# Fitting a helical minibinder to a bacterial low-complexity protein

A loop tyrosine, offering both an aromatic face and a hydroxyl group, was the most distinctive residue of this binding site. The rest lay mostly in loops too, mixing glycines, acidic side chains and histidines. The target was a bacterial low-complexity protein, possibly a single domain of it.

Target sequence: MHSSALQRTLTAAVLLLPLSPFVQAAPVVPLSVTPYGTPEQRLRQTGACRGCDLRGRDLSGAHLIGVDLRDADLRGAVLVGANLEGADLSGARLNRADLRRANLTNAELSGVDLRLADLSDAVVINAYAPGVRSEGIRYAGADLTGSHLIYGGGD

Starting binder, 88 residues: DDGLTPEERAILERLEELFRELSKKLMPFYRGMSPKMGARIAEVAAENPGLSEEEVYQIVDAEARPVINKRVGEIQKEYPESVAAALQ

This is the structural model for those sequences.
């Protein structure tokens, strides 16, 4: 019964070469302390910017699959078309963020503040969002399949 | 009290438990993918200096897609009966 839905989710899997990237070793310094680079550069370079101040930053089209943005301040950030699949945004603030056409599939959104955010045309499939604040959210055209935003979300 | 019947509340609680369990299994996988994809992006850009940033992202995303789909599918198969039950 649900096996065909799972298979449709998997049918676009084209077998590509396994990822074998040379992972650059991160400095031993705790990730909460960043002595160099802008927060945006750190995020792009390491895949982590926990607790970062990214207010108003332009991250349009950014490749952010699986990034660690827990407790980040993204108020007013521009994330149009950004790929945040599997990103951990737990506790992040996204008030008034522009997330139009963003991909948040499988994202972790526990306790995220999305008040007045624009998720129009976003893909928010299977996002885990307990405790999200969603007053005033725009979501025209968004795919919210399997996300808790459907049960308590805004507009 | 959320105005739901006991039956509706039980369904939503079960769905939330399911998504919580799935997220706990998915997050370590995605967290590990992020730096690998970042390194691959740098490689593809260096190998292809004429490509735009967006074109490089598309190449790396296409390479990663079957790996992501396979792992996500494996995790979701651990709960096929729970997903079916929760959605009925």
């Amino acid at each position: 019964m649900h096996s065909s839905a799972l298979q449709r989710t998997l049918t676009a899997a084209v077998l590509l070469l396994p990822l074998s990237p040379f992972v650059q070793a991160a400095p031993v310094v705790p990730l909460s302390v960043t002595p160099y680079g802008t927060p945006e550069q750190r995020l792009r370079q390491t895949g982590a910017c926990r607790g970062c101040d990214l207010r108003g930053r332009d991250l349009s089209g950014a490749h952010l699959i699986g990034v660690d943005l827990r407790d980040a301040d993204l108020r007013g950030a521009v994330l149009v078309g950004a790929n945040l699949e599997g990103a951990d945004l737990s506790g992040a603030r996204l008030n008034r963020a522009d997330l139009r056409r963003a991909n948040l599939t499988n994202a972790e959104l526990s306790g995220v503040d999305l008040r007045l955010a624009d998720l129009s045309d976003a893909v928010v499939i299977n996002a885990y969002a307990p405790g999200v604040r969603s007053e005033g959210i725009r979501y025209a055209g968004a795919d919210l399949t399997g996300s808790h935003l459907i049960y308590g979300g805004g507009d | 009290d959320d105005g739901l019947t006991p039956e509706e509340r039980a369904i939503l609680e079960r769905l939330e438990e399911l998504f919580r369990e799935l997220s706990k299994k998915l997050m370590p996988f995605y967290r590990g993918m992020s730096p690998k994809m970042g390194a691959r992006i740098a490689e593809v850009a260096a190998e292809n200096p004429g490509l735009s940033e967006e074109e490089v992202y598309q190449i790396v995303d296409a390479e990663a897609r079957p790996v992501i789909n396979k792992r996500v599918g494996e995790i979701q198969k651990e709960y096929p009966e729970s997903v079916a039950a929760a959605l009925q």

All structures and binding outcomes described here were computed, and none was measured in an experiment.

Binder helix 1 initially laid F19, R20 and S23 against that tyrosine, target Y128, and placed Y30 between target I65 and N106. Helix 2 reached target H63 and E85. Every change below was made in the binder.

## The binder's margins and helix 1

With K36->W and A62->W, predicted binding dropped far below that of the starting design. Neither position, on helices 1 and 2 respectively, held a steady target contact before or after. Yet the binder shifted, and its F19 left target Y128 and H148. The tryptophans presumably acted indirectly, though the contacts did not show how.

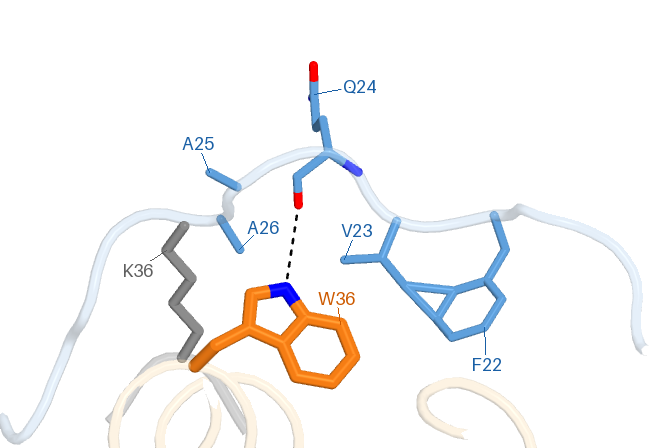
K36->W with target F22 to A26, the old binder overlaid on the new pose, showing the old side chain in gray, the new in orange and target residues in blue. Throughout, dashed lines are the polar contacts of just the one model drawn; a bond that most other predictions lack is treated as absent in the text.

Swapping in Y30->K and R31->L gave a much weaker predicted binder. On helix 1, Y30 had rested against target I65, G66 and G86 and hydrogen-bonded to E85 and N106, while R31 had formed a salt bridge with target D88. The mutant could not be placed reliably, and either loss might have been responsible.

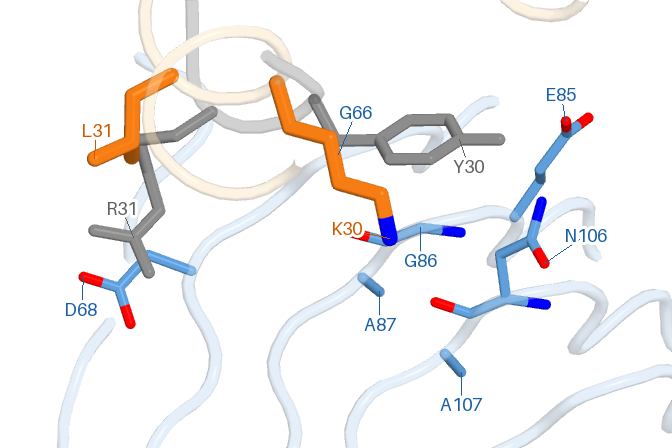
Y30->K and R31->L, overlaid on the earlier pose, with target G66, E85, G86 and N106.

The mutant carrying F19->R and S34->N was predicted to associate more readily than the starting design. Binder F19 had lain against target Y128, G146 and H148. Arginine kept the Y128 contact and hydrogen-bonded to target H148 and the backbone of A127 and G146. Farther along helix 1, S34 had touched target G66, whereas asparagine bonded to the backbone of target I65. Loops often leave backbone groups free for polar partners, so either change could have helped. The pose shifted, and both were carried forward.

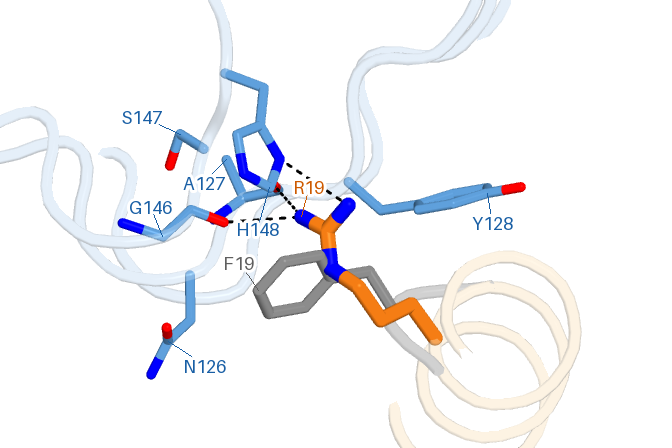
F19->R with target A127, Y128, G146 and H148.

## The target's H63 loop

For N34->R with Y57->K, modelled binding deteriorated relative to the best design so far. Binder R34 kept the backbone bond to target I65, added one to H63 and spread over G47, G66 and V67. On helix 2, however, lysine only grazed target H63, against which tyrosine had packed. That loss, or the cost of ordering a long arginine, may have outweighed the gains.

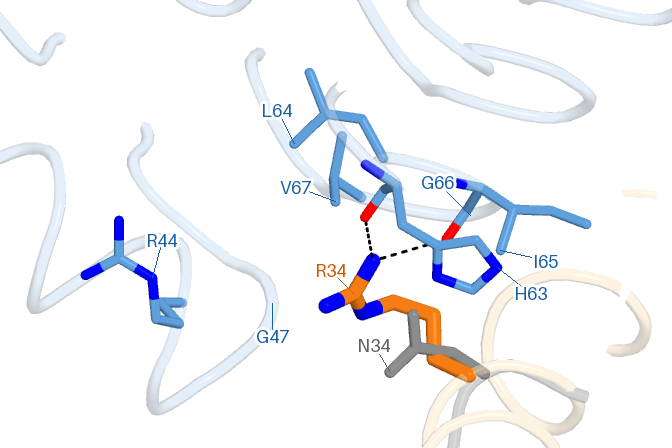
N34->R with target G47, H63, I65 and V67, the old binder overlaid on the new pose.

## Helix 1, from target N106 to Y128

The L26->K, Y30->V mutant was expected to bind far more weakly than the best design so far. Binder L26 and Y30 had both leaned on target N106, and no dependable pose emerged without them. Valine lacks tyrosine's reach and hydroxyl, a plausible cause, although the new lysine could also have contributed.

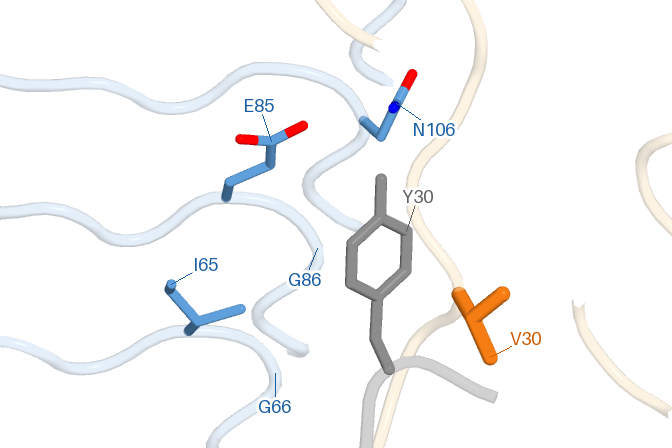
Y30->V with target I65, E85, G86 and N106.

In the R19->L, D61->R mutant, the predicted interaction was greatly weakened, and the binder's placement became uncertain. Leucine could not supply arginine's hydrogen bonds around target G146, while the charge reversal on helix 2 removed an aspartate that had bonded to target H63. Their effects could not be separated.

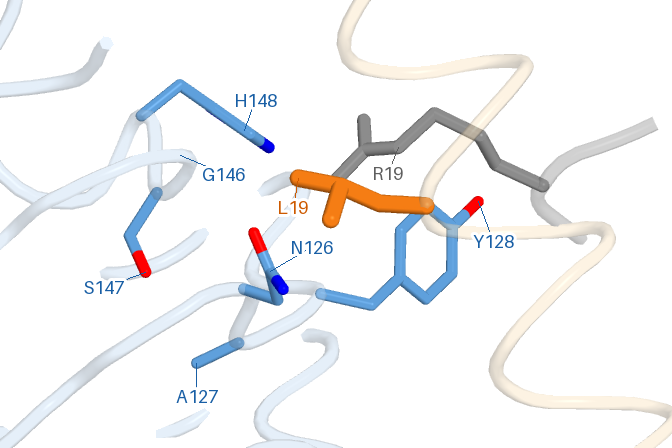
R19->L with target A127, Y128, G146 and H148.

With R19->Y and R20->Y, computed binding fell steeply. Both tyrosines lay against target Y128, as the arginines had, and Y19 still bonded to the backbone of target G146. But the bonds to target A127 and H148 vanished, the binder moved, and its E16 stopped packing against Y128. Neighbouring rings may have fitted this patch less easily than flexible chains.

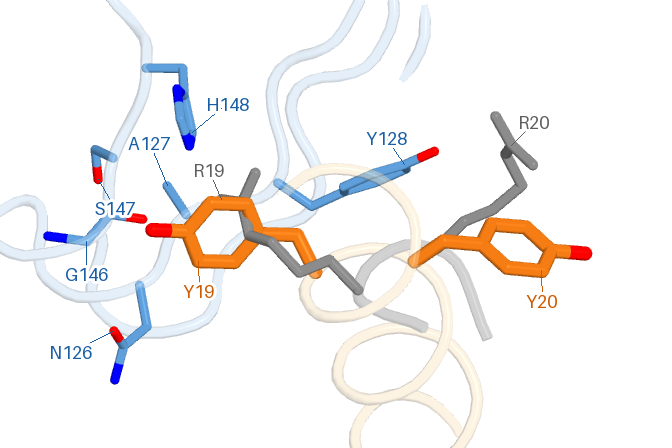
R19->Y and R20->Y with target Y128, G146 and H148.

Introducing R19->Q and Y30->N left a far weaker predicted binder, with no trustworthy pose. Both amides can form hydrogen bonds, but they are shorter than the residues they replaced. Binder Q19 may have fallen short of target G146 and H148, and N30 of target E85 and N106.

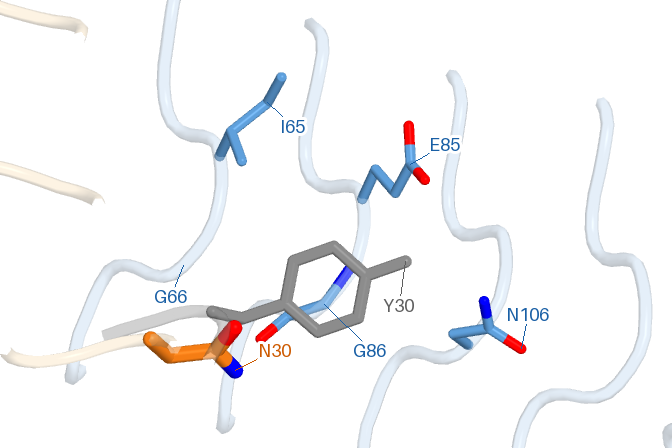
Y30->N, overlaid on the earlier pose, with target I65, E85 and N106.

The Y30->T, M37->V mutant was predicted to associate much less readily than the best design so far. Of tyrosine's target partners, threonine retained only G86, bonding to its backbone. Valine kept methionine's contact with target H63 but lost I65. As the binder shifted, its D61 and I68 gained contacts with target N83 and E85 respectively, but its R65 lost a salt bridge to E85. The smaller side chains probably covered this surface poorly.

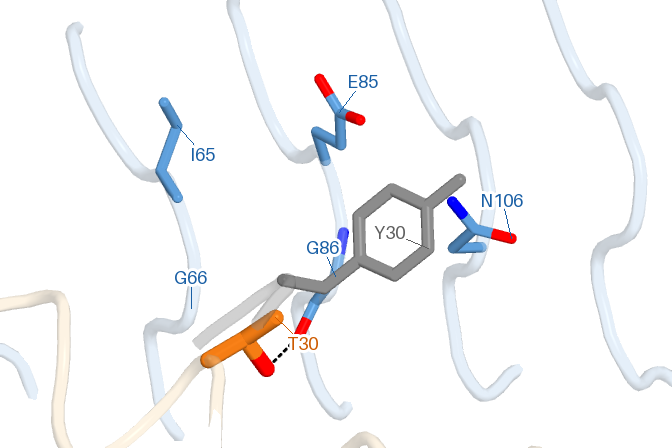
Y30->T with target I65, E85, G86 and N106.

For E16->Q with R20->M, modelled binding remained about the same. Binder E16 had packed against and hydrogen-bonded to target Y128, which glutamine scarcely reached, while methionine took over arginine's packing on that ring. Binder R19 traded its backbone bonds to target A127 and G146 for bonds to N126, suggesting an adaptable polar network. Neither change was kept.

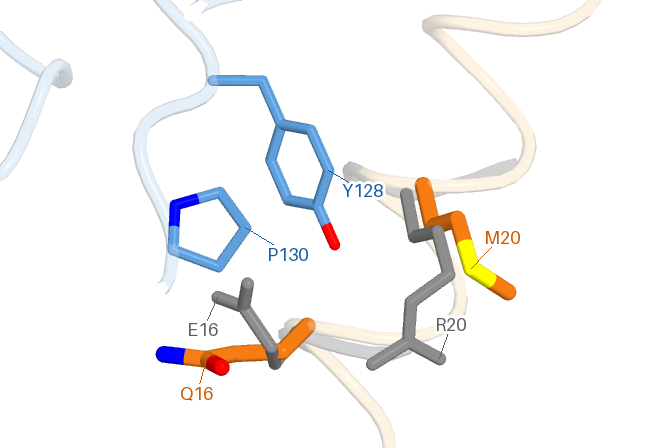
E16->Q and R20->M with target Y128 and P130.

## Helix 2, facing target H63 and E85

The Y57->Q, R65->Y mutant was expected to bind about as tightly as the best design so far. Glutamine largely gave up tyrosine's contact with target H63. In a shifted pose, binder Y65 replaced the salt bridge to target E85 with hydrogen bonds to N83 and E85 and packing against I65 and E85. Gain and loss may have cancelled, and the pair was set aside.

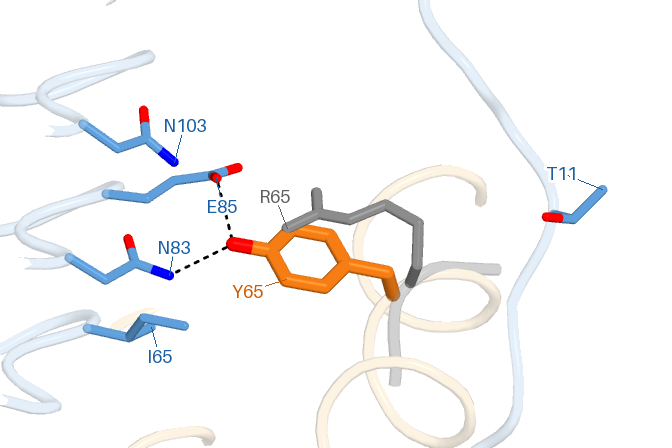
R65->Y with target I65, N83 and E85, the old binder overlaid on the new pose.

In the P35->E, D61->E mutant, the predicted interaction was strengthened. The local contacts did not explain this: position 35 on helix 1 had no lasting target contact in either form, and E61 merely brushed target I65, whereas D61 had bonded to target H63. The benefit may have come from the binder resettling, since its E54 now bonded to H63 and its N34 met target G66, although its M37 and I41 lost some packing. Both changes were carried forward.

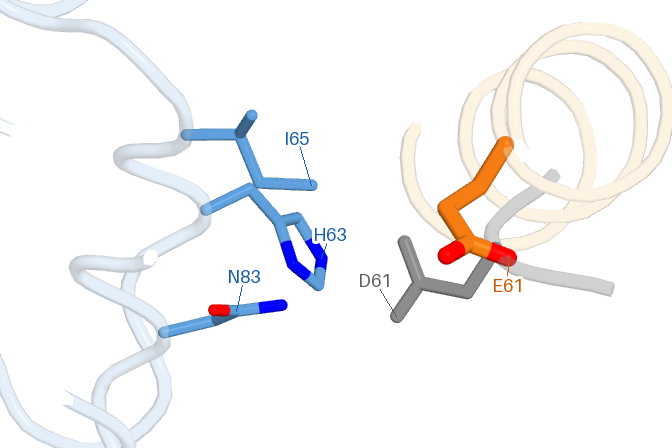
D61->E with target H63, I65 and N83.

With R19->Y and I68->K, predicted binding dropped below that of the new best design. Binder R19 by then simply packed against target Y128 and H148, and tyrosine extended this to N126 and G146. On helix 2, lysine formed a salt bridge with target E85, which isoleucine had hardly touched. However, binder R65 lost its own bridge to E85, and binder E16 its bond to Y128. The new contacts seemed to displace existing ones.

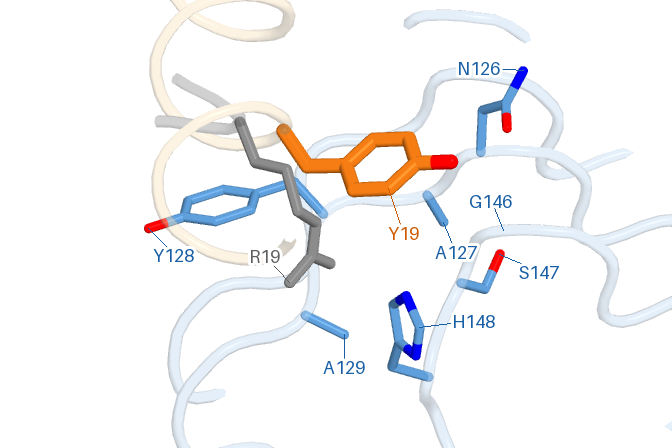
R19->Y with target N126, Y128, G146 and H148.

## The target's acidic patch and glycine loops

Swapping in M27->R and N34->R produced a weaker predicted binder. On helix 1, M27 had lain across target G86, D88 and E108, and arginine formed salt bridges with both acids but left G86. Binder R34 again added a backbone bond to target H63, and the pose shifted. Stripping water from charged groups may have cost more than the new bonds repaid.

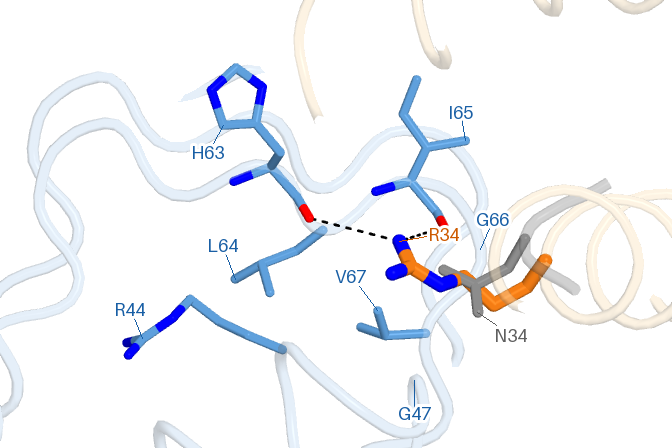
N34->R with target G47, H63, I65 and V67.

The R31->H, E54->L mutant was predicted to associate less readily than the best design so far. Binder R31 had stretched from helix 1 to bond with the backbone of target T46, G47 and G66 and rest against D68, whereas histidine only skimmed G66. On helix 2, leucine could not keep glutamate's hydrogen bond to target H63. The binder shifted, and lost polar contacts at either position could explain the decline.

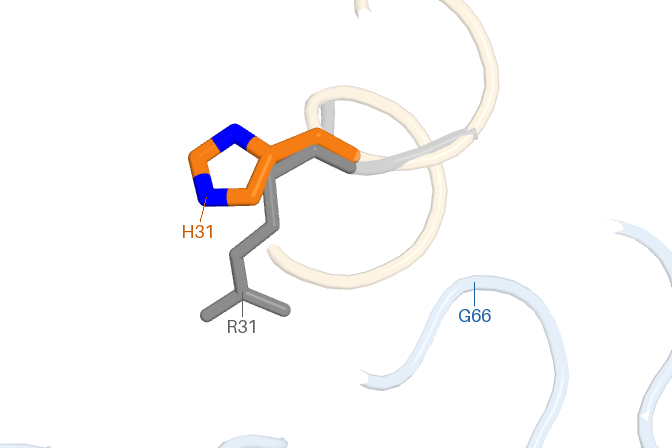
R31->H with target G66, the old binder overlaid on the new pose.

## The whole interface

The best design overall combined F19->R, S34->N, P35->E and D61->E. It was predicted to bind far better than the start, through a confidently modelled interface.

Final binder: DDGLTPEERAILERLEELRRELSKKLMPFYRGMNEKMGARIAEVAAENPGLSEEEVYQIVEAEARPVINKRVGEIQKEYPESVAAALQ

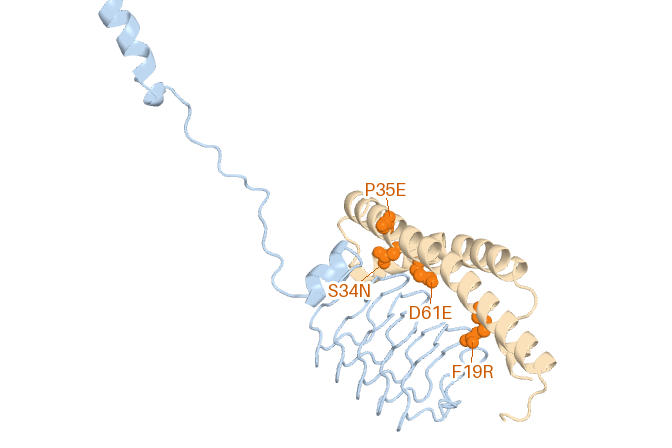
The final complex, with the target pale blue, the binder pale orange and side chains that differ from the start as orange spheres.

The predictions favored a binder whose Y30 packed against target I65 and G86 while bonding to E85 and N106, with nonpolar L26 and M27 beside it on helix 1. They favored arginine at binder position 19, against target Y128 and H148, and hydrogen-bonding partners for the target's loop backbone: a long arginine at 31 and a compact asparagine at 34. Glutamates at 35 and 61 helped as a pair, in a pose where binder E54 met target H63. Binder positions 16, 20, 57 and 65 tolerated some substitutions.

The predictions disfavored every mutant that replaced binder Y30 or R19, put arginine at 34, or carried tryptophans at 36 and 62, and new salt bridges did not guarantee a gain. Because all changes came in pairs, each preference at a single position remained an inference.